The target is a putative Se/S carrier protein-like domain-containing protein from Denitrobacterium detoxificans, possibly a single domain of it, and the binder is a nanobody.

Target sequence: MRLFSGKTETALVVAFDSTASAFAFSDAAGPAGIEGRLVPTPRSLSAGCGMAWRGAPASRESVESLLAAEGIDDARIALLQLK

Starting nanobody: EVQLVESGGGLVQAGGSLRLSCAASGFTLSNSPGTWYRQAPGKEREWVAAIKPDGTTNYADSVKGRFTISRDNSKNTVYLQMNSLKPEDTAVYYCNVLVFRRGGPPDLYWGQGTQVTVSS

Modelled complex:
Amino acid sequence: MRLFSGKTETALVVAFDSTASAFAFSDAAGPAGIEGRLVPTPRSLSAGCGMAWRGAPASRESVESLLAAEGIDDARIALLQLK
Amino acid sequence: EVQLVESGGGLVQAGGSLRLSCAASGFTLSNSPGTWYRQAPGKEREWVAAIKPDGTTNYADSVKGRFTISRDNSKNTVYLQMNSLKPEDTAVYYCNVLVFRRGGPPDLYWGQGTQVTVSS
Repeated sequence: MRLFSGKTETALVVAFDSTASAFAFSDAAGPAGIEGRLVPTPRSLSAGCGMAWRGAPASRESVESLLAAEGIDDARIALLQLK
Repeated sequence: EVQLVESGGGLVQAGGSLRLSCAASGFTLSNSPGTWYRQAPGKEREWVAAIKPDGTTNYADSVKGRFTISRDNSKNTVYLQMNSLKPEDTAVYYCNVLVFRRGGPPDLYWGQGTQVTVSS
């Protein structure tokens, strides 16, 4: 039986300076089969537009490749312990 | 079997040109973005250029105006034309292709790399 509820997991987080970049990435990620979702930027990262994308750590290389393909140059990638 | 094979690397003097090729086999490249990266000795791998299926291209600032990425879907190949080469361009160049799938994560394929050496 668990005595606490403070579990965290490692998540891949992409923070953006602009809302346009955040939506452009999210719109490309779905058709590419990269699972994730837009979330409020975690407090441990500098807030650009206040919007970030969260996904699985295993997706890091695919995410980097997609960011490059989309020409998104205002993104910061981090692995964070969240929840 | 899926493969990406880079070719076209070599030794060239500063100011020279090389054309790299990334030939895909075992899958069709036409709906996939293609990307070039490079890694110099003792440095982290850095992004160089990308091309989308629709032909849109993007370049790192360090190569813009000197390098041109292109694709030939009939040959299932992505190219990197490198002009006005500098000693700082010396690296192993890797191509990478993101292959979209229905109902799952994309496949990401890497080539083995091709050496480019620019002598001063």

The site centres on a helical stretch of the target from E61 to E70, with loop residues G71 and D73 just beyond it and a patch formed by A32, G33 and I34 alongside. The starting nanobody meets it with all three CDRs and some framework residues. Numbering runs sequentially along each chain and follows no antibody scheme. All structures and outcomes here are model predictions, and none comes from an experiment. Each variant is built on the running best and compared with it.

## Variant 1: N96->S

In CDR3, N96 hydrogen-bonds to target S65. Shortening it to serine is predicted to be beneficial, and the edit is carried forward. S96 makes no stable target contact, but binder L108 now rests against target S65, which may compensate for the lost bond.

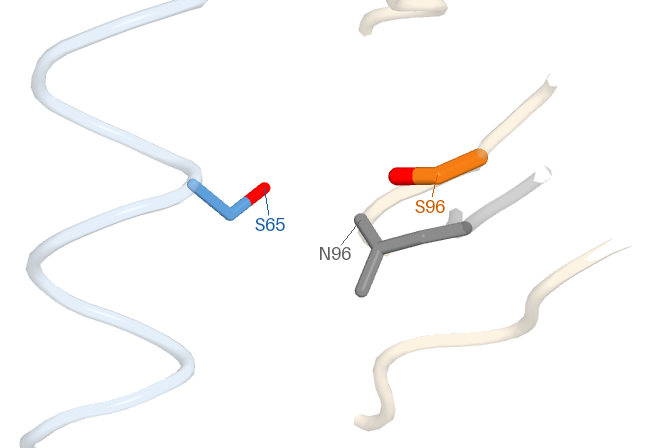
N96->S beside target S65, with the old side chain in gray, the new one in orange and the target in blue. Dashes in these pictures mark polar contacts in a single prediction; the text goes by what most predictions agree on, which may be fewer bonds.

## Variant 2: P106->A

P106 in CDR3 lies against target I34. Alanine here is predicted to be strongly deleterious, so proline stays. The nanobody can no longer be placed reliably on the target, possibly because the proline ring both supplies a nonpolar surface and restrains the loop.

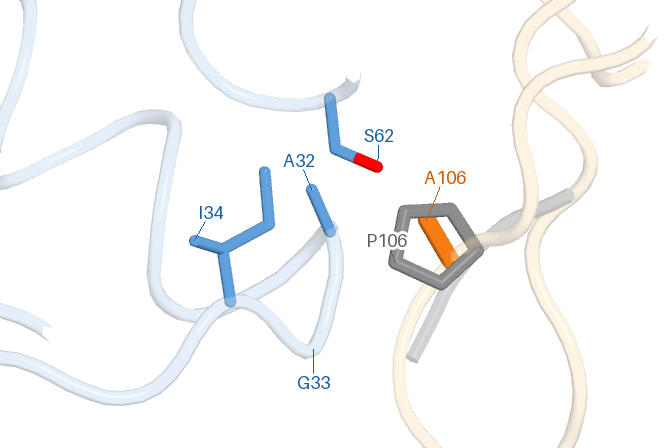
P106->A with target A32, G33, I34 and S62.

## Variant 3: L98->V + L108->P

Both CDR3 leucines touch the target helix, L98 at S62 and L66, and L108 at E61 and S65. The pair of edits is predicted to be highly deleterious and is dropped. No dependable binding mode emerges. Valine has less reach and proline constrains the backbone, so either could be responsible.

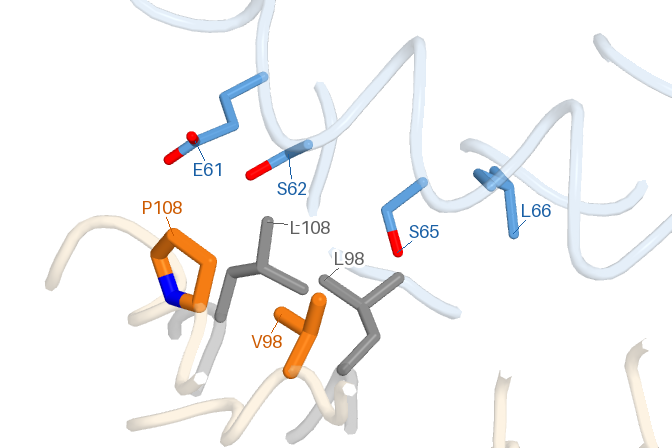
L98->V + L108->P laid onto the earlier pose, with target E61, S62, S65 and L66.

## Variant 4: P33->H

In CDR1, P33 contacts target A69. Histidine is predicted to be beneficial and joins the running best. H33 touches the same alanine, while binder L98 loses target L66 and binder L108 loses target S65. These contacts do not explain the gain.

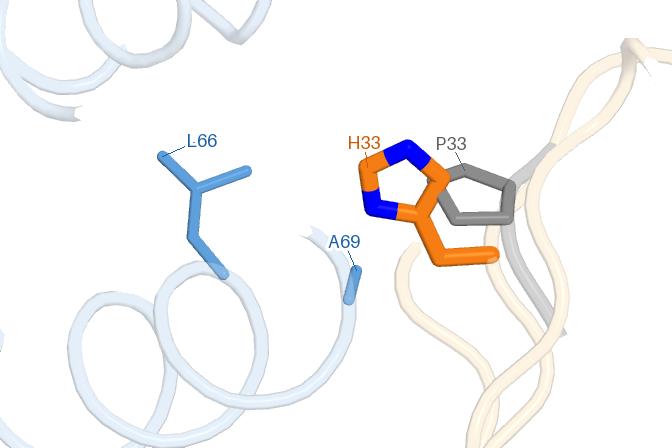
P33->H near target L66 and A69.

## Variant 5: T35->V + V99->R

T35 in CDR1 only grazes target S65 and A68, and V99 in CDR3 has no lasting target contact. Together the edits are predicted to be beneficial, and both are kept. V35 settles against target S65, while R99 stays off the target. In the framework, Y37 gains a hydrogen bond to the backbone of target S65, and W110 both hydrogen-bonds to and leans on target E61. Replacing the threonine hydroxyl with a methyl group may seat the helix better, although an indirect effect of R99 cannot be excluded.

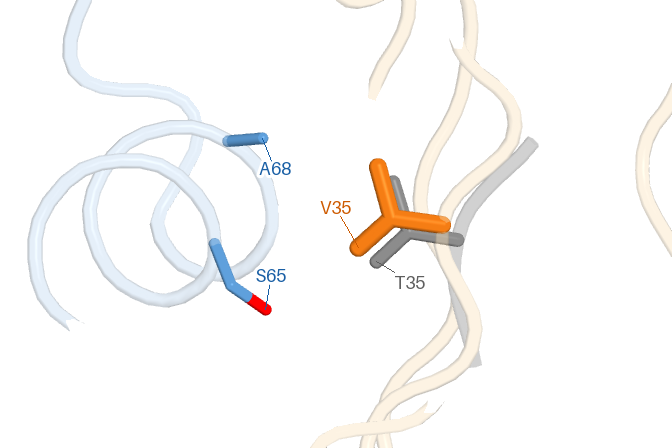
T35->V with target S65 and A68.

## Variant 6: A50->R + P106->L

A50 in CDR2 sits against target A68 and A69, while binder P106 covers target G33 and I34. This combination is predicted to be severely deleterious, and neither edit is retained. The placement of the nanobody becomes uncertain. Arginine may be too bulky so close to the helix, and leucine removes the proline's restraint on CDR3.

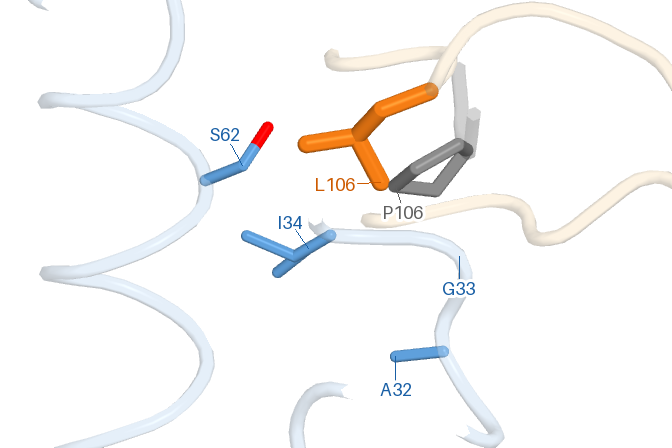
P106->L superposed on the earlier pose, with target A32, G33, I34 and S62.

## Variant 7: G104->H + P106->Y

Within CDR3, G104 brushes target A32 and G33, next to where P106 meets target G33 and I34. Installing two aromatic side chains is predicted to be strongly deleterious, and the running best stands. No convincing complex is modelled. Crowding or an altered loop shape is plausible, since glycine and proline both have unusual backbone preferences.

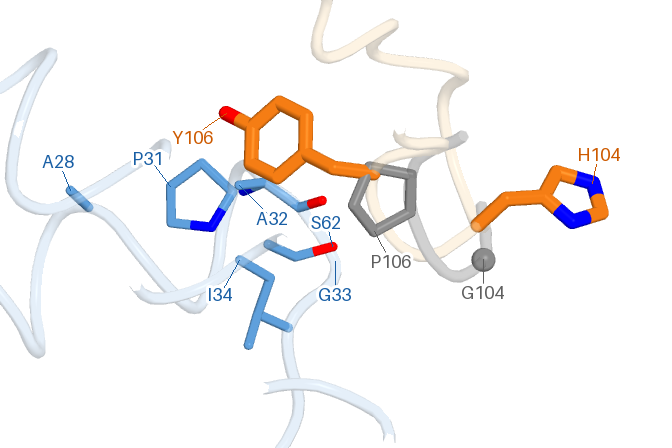
G104->H + P106->Y laid onto the earlier pose, with target residues including A32, G33 and I34.

## Variant 8: L29->I

L29 in CDR1 makes no persistent contact with the target. The swap to its isomer is predicted to be neutral and is not carried forward. I29 also stays off the target. Binder Y37 loses its bond to the backbone of target S65, and framework R45 loses a salt bridge to target E64, apparently at little cost.

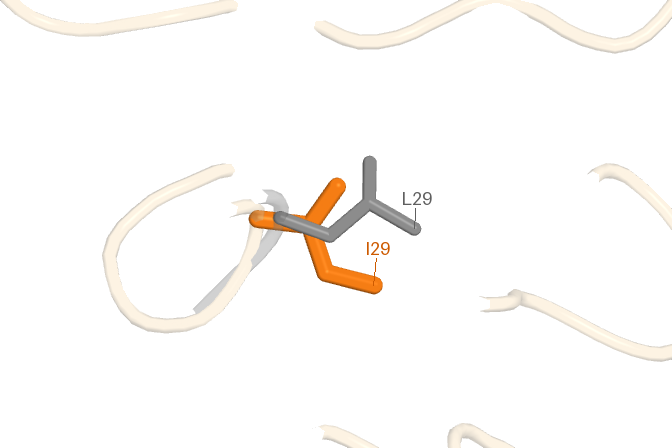
L29->I, with no target residue close enough to be drawn.

## Variant 9: G104->Q + P106->S

These edits put polar side chains at binder G104, which skims target A32 and G33, and at binder P106, which rests on target G33 and I34. The result is predicted to be deleterious and is set aside. Q104 finds no regular partner, while S106 hydrogen-bonds to the backbone of target A32. The new bonding seems not to repay the loss of the proline, the glycine or both.

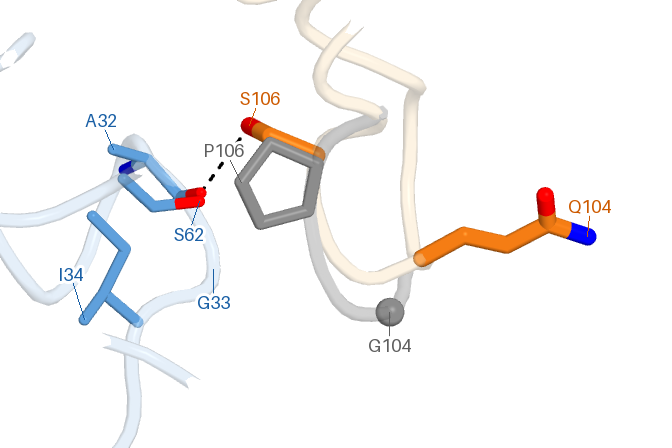
G104->Q + P106->S with target A32, G33, I34 and S62.

## Variant 10: A50->Q

Binder A50, which touches target A68 and A69, now changes alone. Glutamine is predicted to be highly deleterious, so alanine remains. The nanobody has no well-defined position on the target, suggesting that the helix passes too close to admit a long polar side chain.

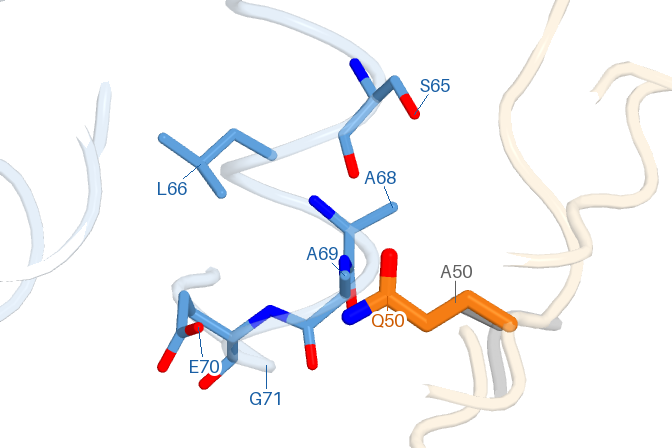
A50->Q superposed on the earlier pose, with target residues including S65, A68 and A69.

## Variant 11: S96->N

Binder S96 has no stable target contact, and this edit restores the starting asparagine. The reversal is predicted to be deleterious and is not adopted. N96 regains its hydrogen bond to target S65, but binder Y37 loses the backbone of that serine, binder R45 loses a salt bridge to target E61, and binder A50 parts from target A68. In this background, accommodating asparagine may disturb the neighbouring contacts.

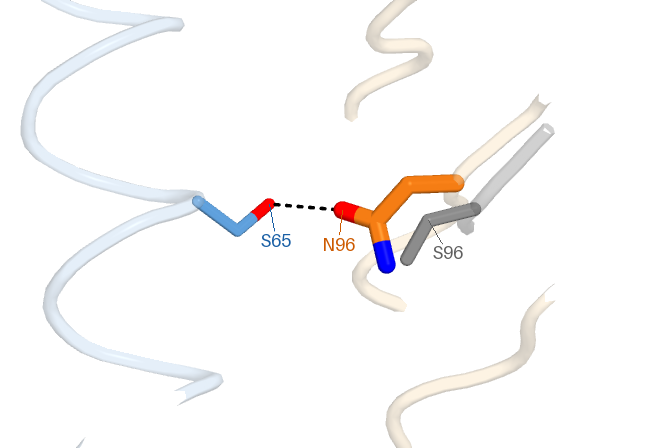
S96->N beside target S65.

## Variant 12: T28->S + L108->P

T28 in CDR1 has no regular partner on the target, whereas binder L108 lies against target E61. The two edits are predicted to be strongly deleterious and are discarded. S28 remains off the target and P108 still touches target E61, so the contacts give no explanation. Distortion of CDR3 by proline would fit both this variant and variant 3, but neither isolates that edit.

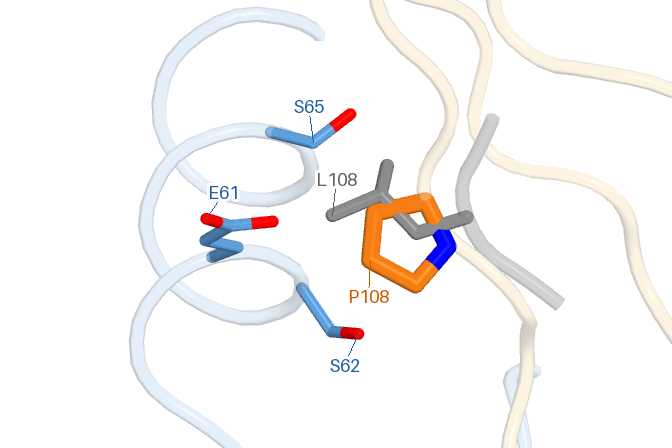
L108->P with target E61, S62 and S65.

## Variant 13: A50->S + L98->K

Binder A50 contacts target A68 and A69, and binder L98 now contacts target S62 and S65. Making both positions polar is predicted to be severely deleterious, leaving the running best unchanged. No reliable complex results. Burying a hydroxyl or a charge without a partner is costly, and either could be the trouble here.

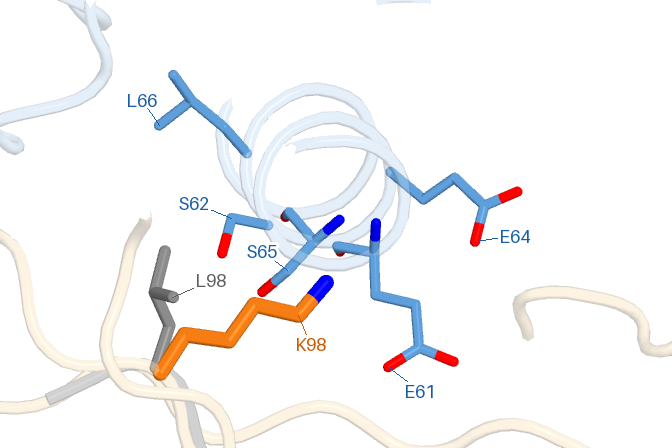
L98->K laid onto the earlier pose, with target E61, S62, E64, S65 and L66.

## Variant 14: P53->T + S96->N

Neither P53 in CDR2 nor S96 in CDR3 consistently touches the target. This pair is predicted to be beneficial and becomes the running best. T53 stays off the target, N96 hydrogen-bonds to target S65, and binder L98 regains target L66, while binder R45 loses its bridge to target E61. Variant 11 made S96->N alone on the same parent, so the difference points to P53->T, at least in the company of N96. Removing the proline may let CDR2 adjust so that the asparagine fits more easily.

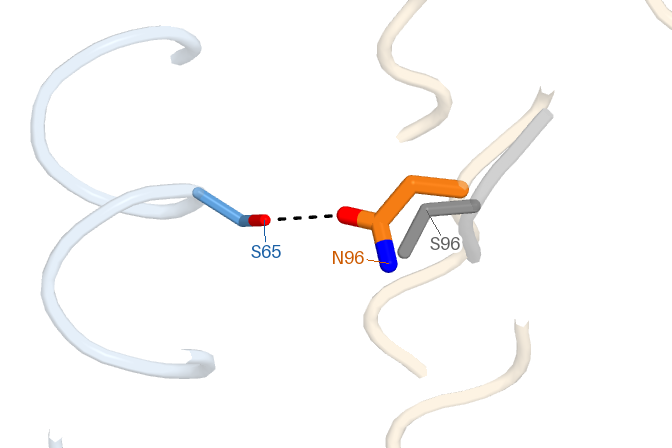
S96->N next to target S65.

## Variant 15: K52->L + F100->L

K52 in CDR2 lies along target A69 and forms a salt bridge with target E70, while F100 in CDR3 touches target A32. Leucine at both positions is predicted to be deleterious and is not kept. The leucines preserve the alanine contacts, and binder V35 gains target A69, but the salt bridge disappears, as does the hydrogen bond from binder W110 to target E61. The lost charge pair is a likely cause, though the smaller side chain at binder position 100 may contribute.

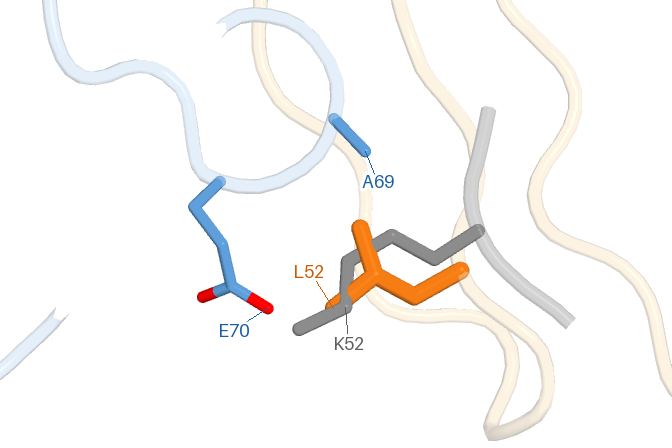
K52->L with target A69 and E70.

## Variant 16: N58->Y + F100->M

N58 in CDR2 hydrogen-bonds to the backbone of target A69 and rests on target G71, and binder F100 meets target A32. The double edit is predicted to be highly deleterious, so both residues stay. The binding mode becomes uncertain. Tyrosine may be too large to reproduce the asparagine's bond at the end of the helix, but its effect cannot be separated from that of the methionine.

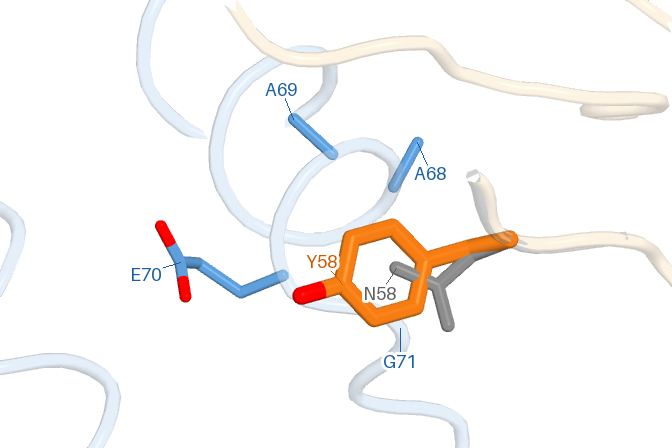
N58->Y superposed on the earlier pose, with target A68, A69, E70 and G71.

## Variant 17: N96->L

Binder N96, hydrogen-bonded to target S65, is exchanged for a nonpolar residue of similar size. The edit is predicted to be strongly deleterious and is rejected. L96 presses against target S65, and binder L98 loses target S62. Leucine probably covers the target's hydroxyl without satisfying it, whereas asparagine can bond to it and serine leaves it room.

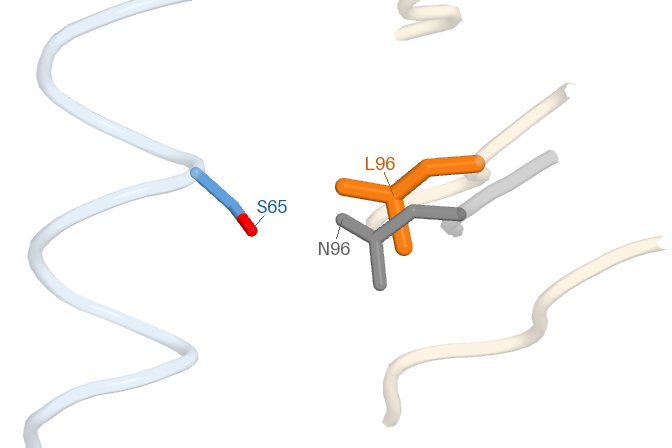
N96->L beside target S65.

## The overall best and what the target favors

Variant 14 is the overall best and is predicted to be far better than the start. It carries P33->H + T35->V + P53->T + V99->R, with binder position 96 back at asparagine, and its interface is modelled with confidence.

Final nanobody: EVQLVESGGGLVQAGGSLRLSCAASGFTLSNSHGVWYRQAPGKEREWVAAIKTDGTTNYADSVKGRFTISRDNSKNTVYLQMNSLKPEDTAVYYCNVLRFRRGGPPDLYWGQGTQVTVSS

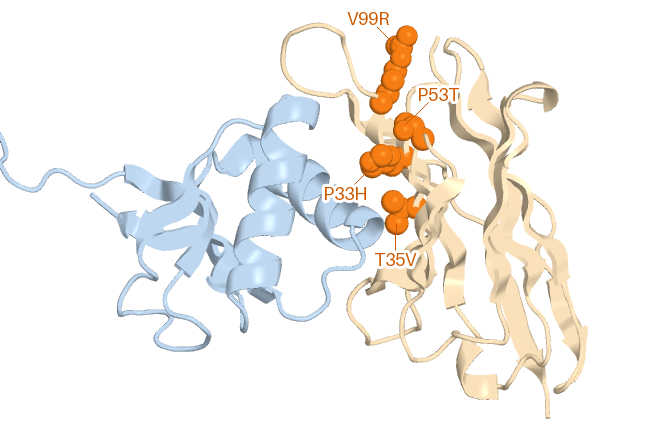
The whole final complex, with the target in pale blue, the binder in pale orange and side chains that differ from the start as orange spheres.

The predictions favor a close fit around the small side chains of the target helix. Binder H33, W47 and A50 cover target A68 and A69, binder V35 meets target S65, and binder L98 offers a nonpolar surface to target S62 and L66. Beside the helix, binder F100 and P106 cover target A32 to I34.

Polar groups are favored where they have partners. Binder K52 and R45 pair with target E70 and E64 respectively, binder N58 bonds to the backbone of target A69, and binder W110 bonds to target E61. Target S65 takes hydrogen bonds from binder Y37 and N96. Position 96 suits a small polar residue, with the merit of asparagine depending on the background, including T53.

The predictions argue against a long side chain at binder position 50, leucine at 96 and replacing P106. On the weaker evidence of paired edits, they also disfavor proline at 108 and giving up K52, N58, L98 or F100. Overall, they favor compact residues against the helix, a CDR3 that keeps its proline, and positive charges facing the target's glutamates.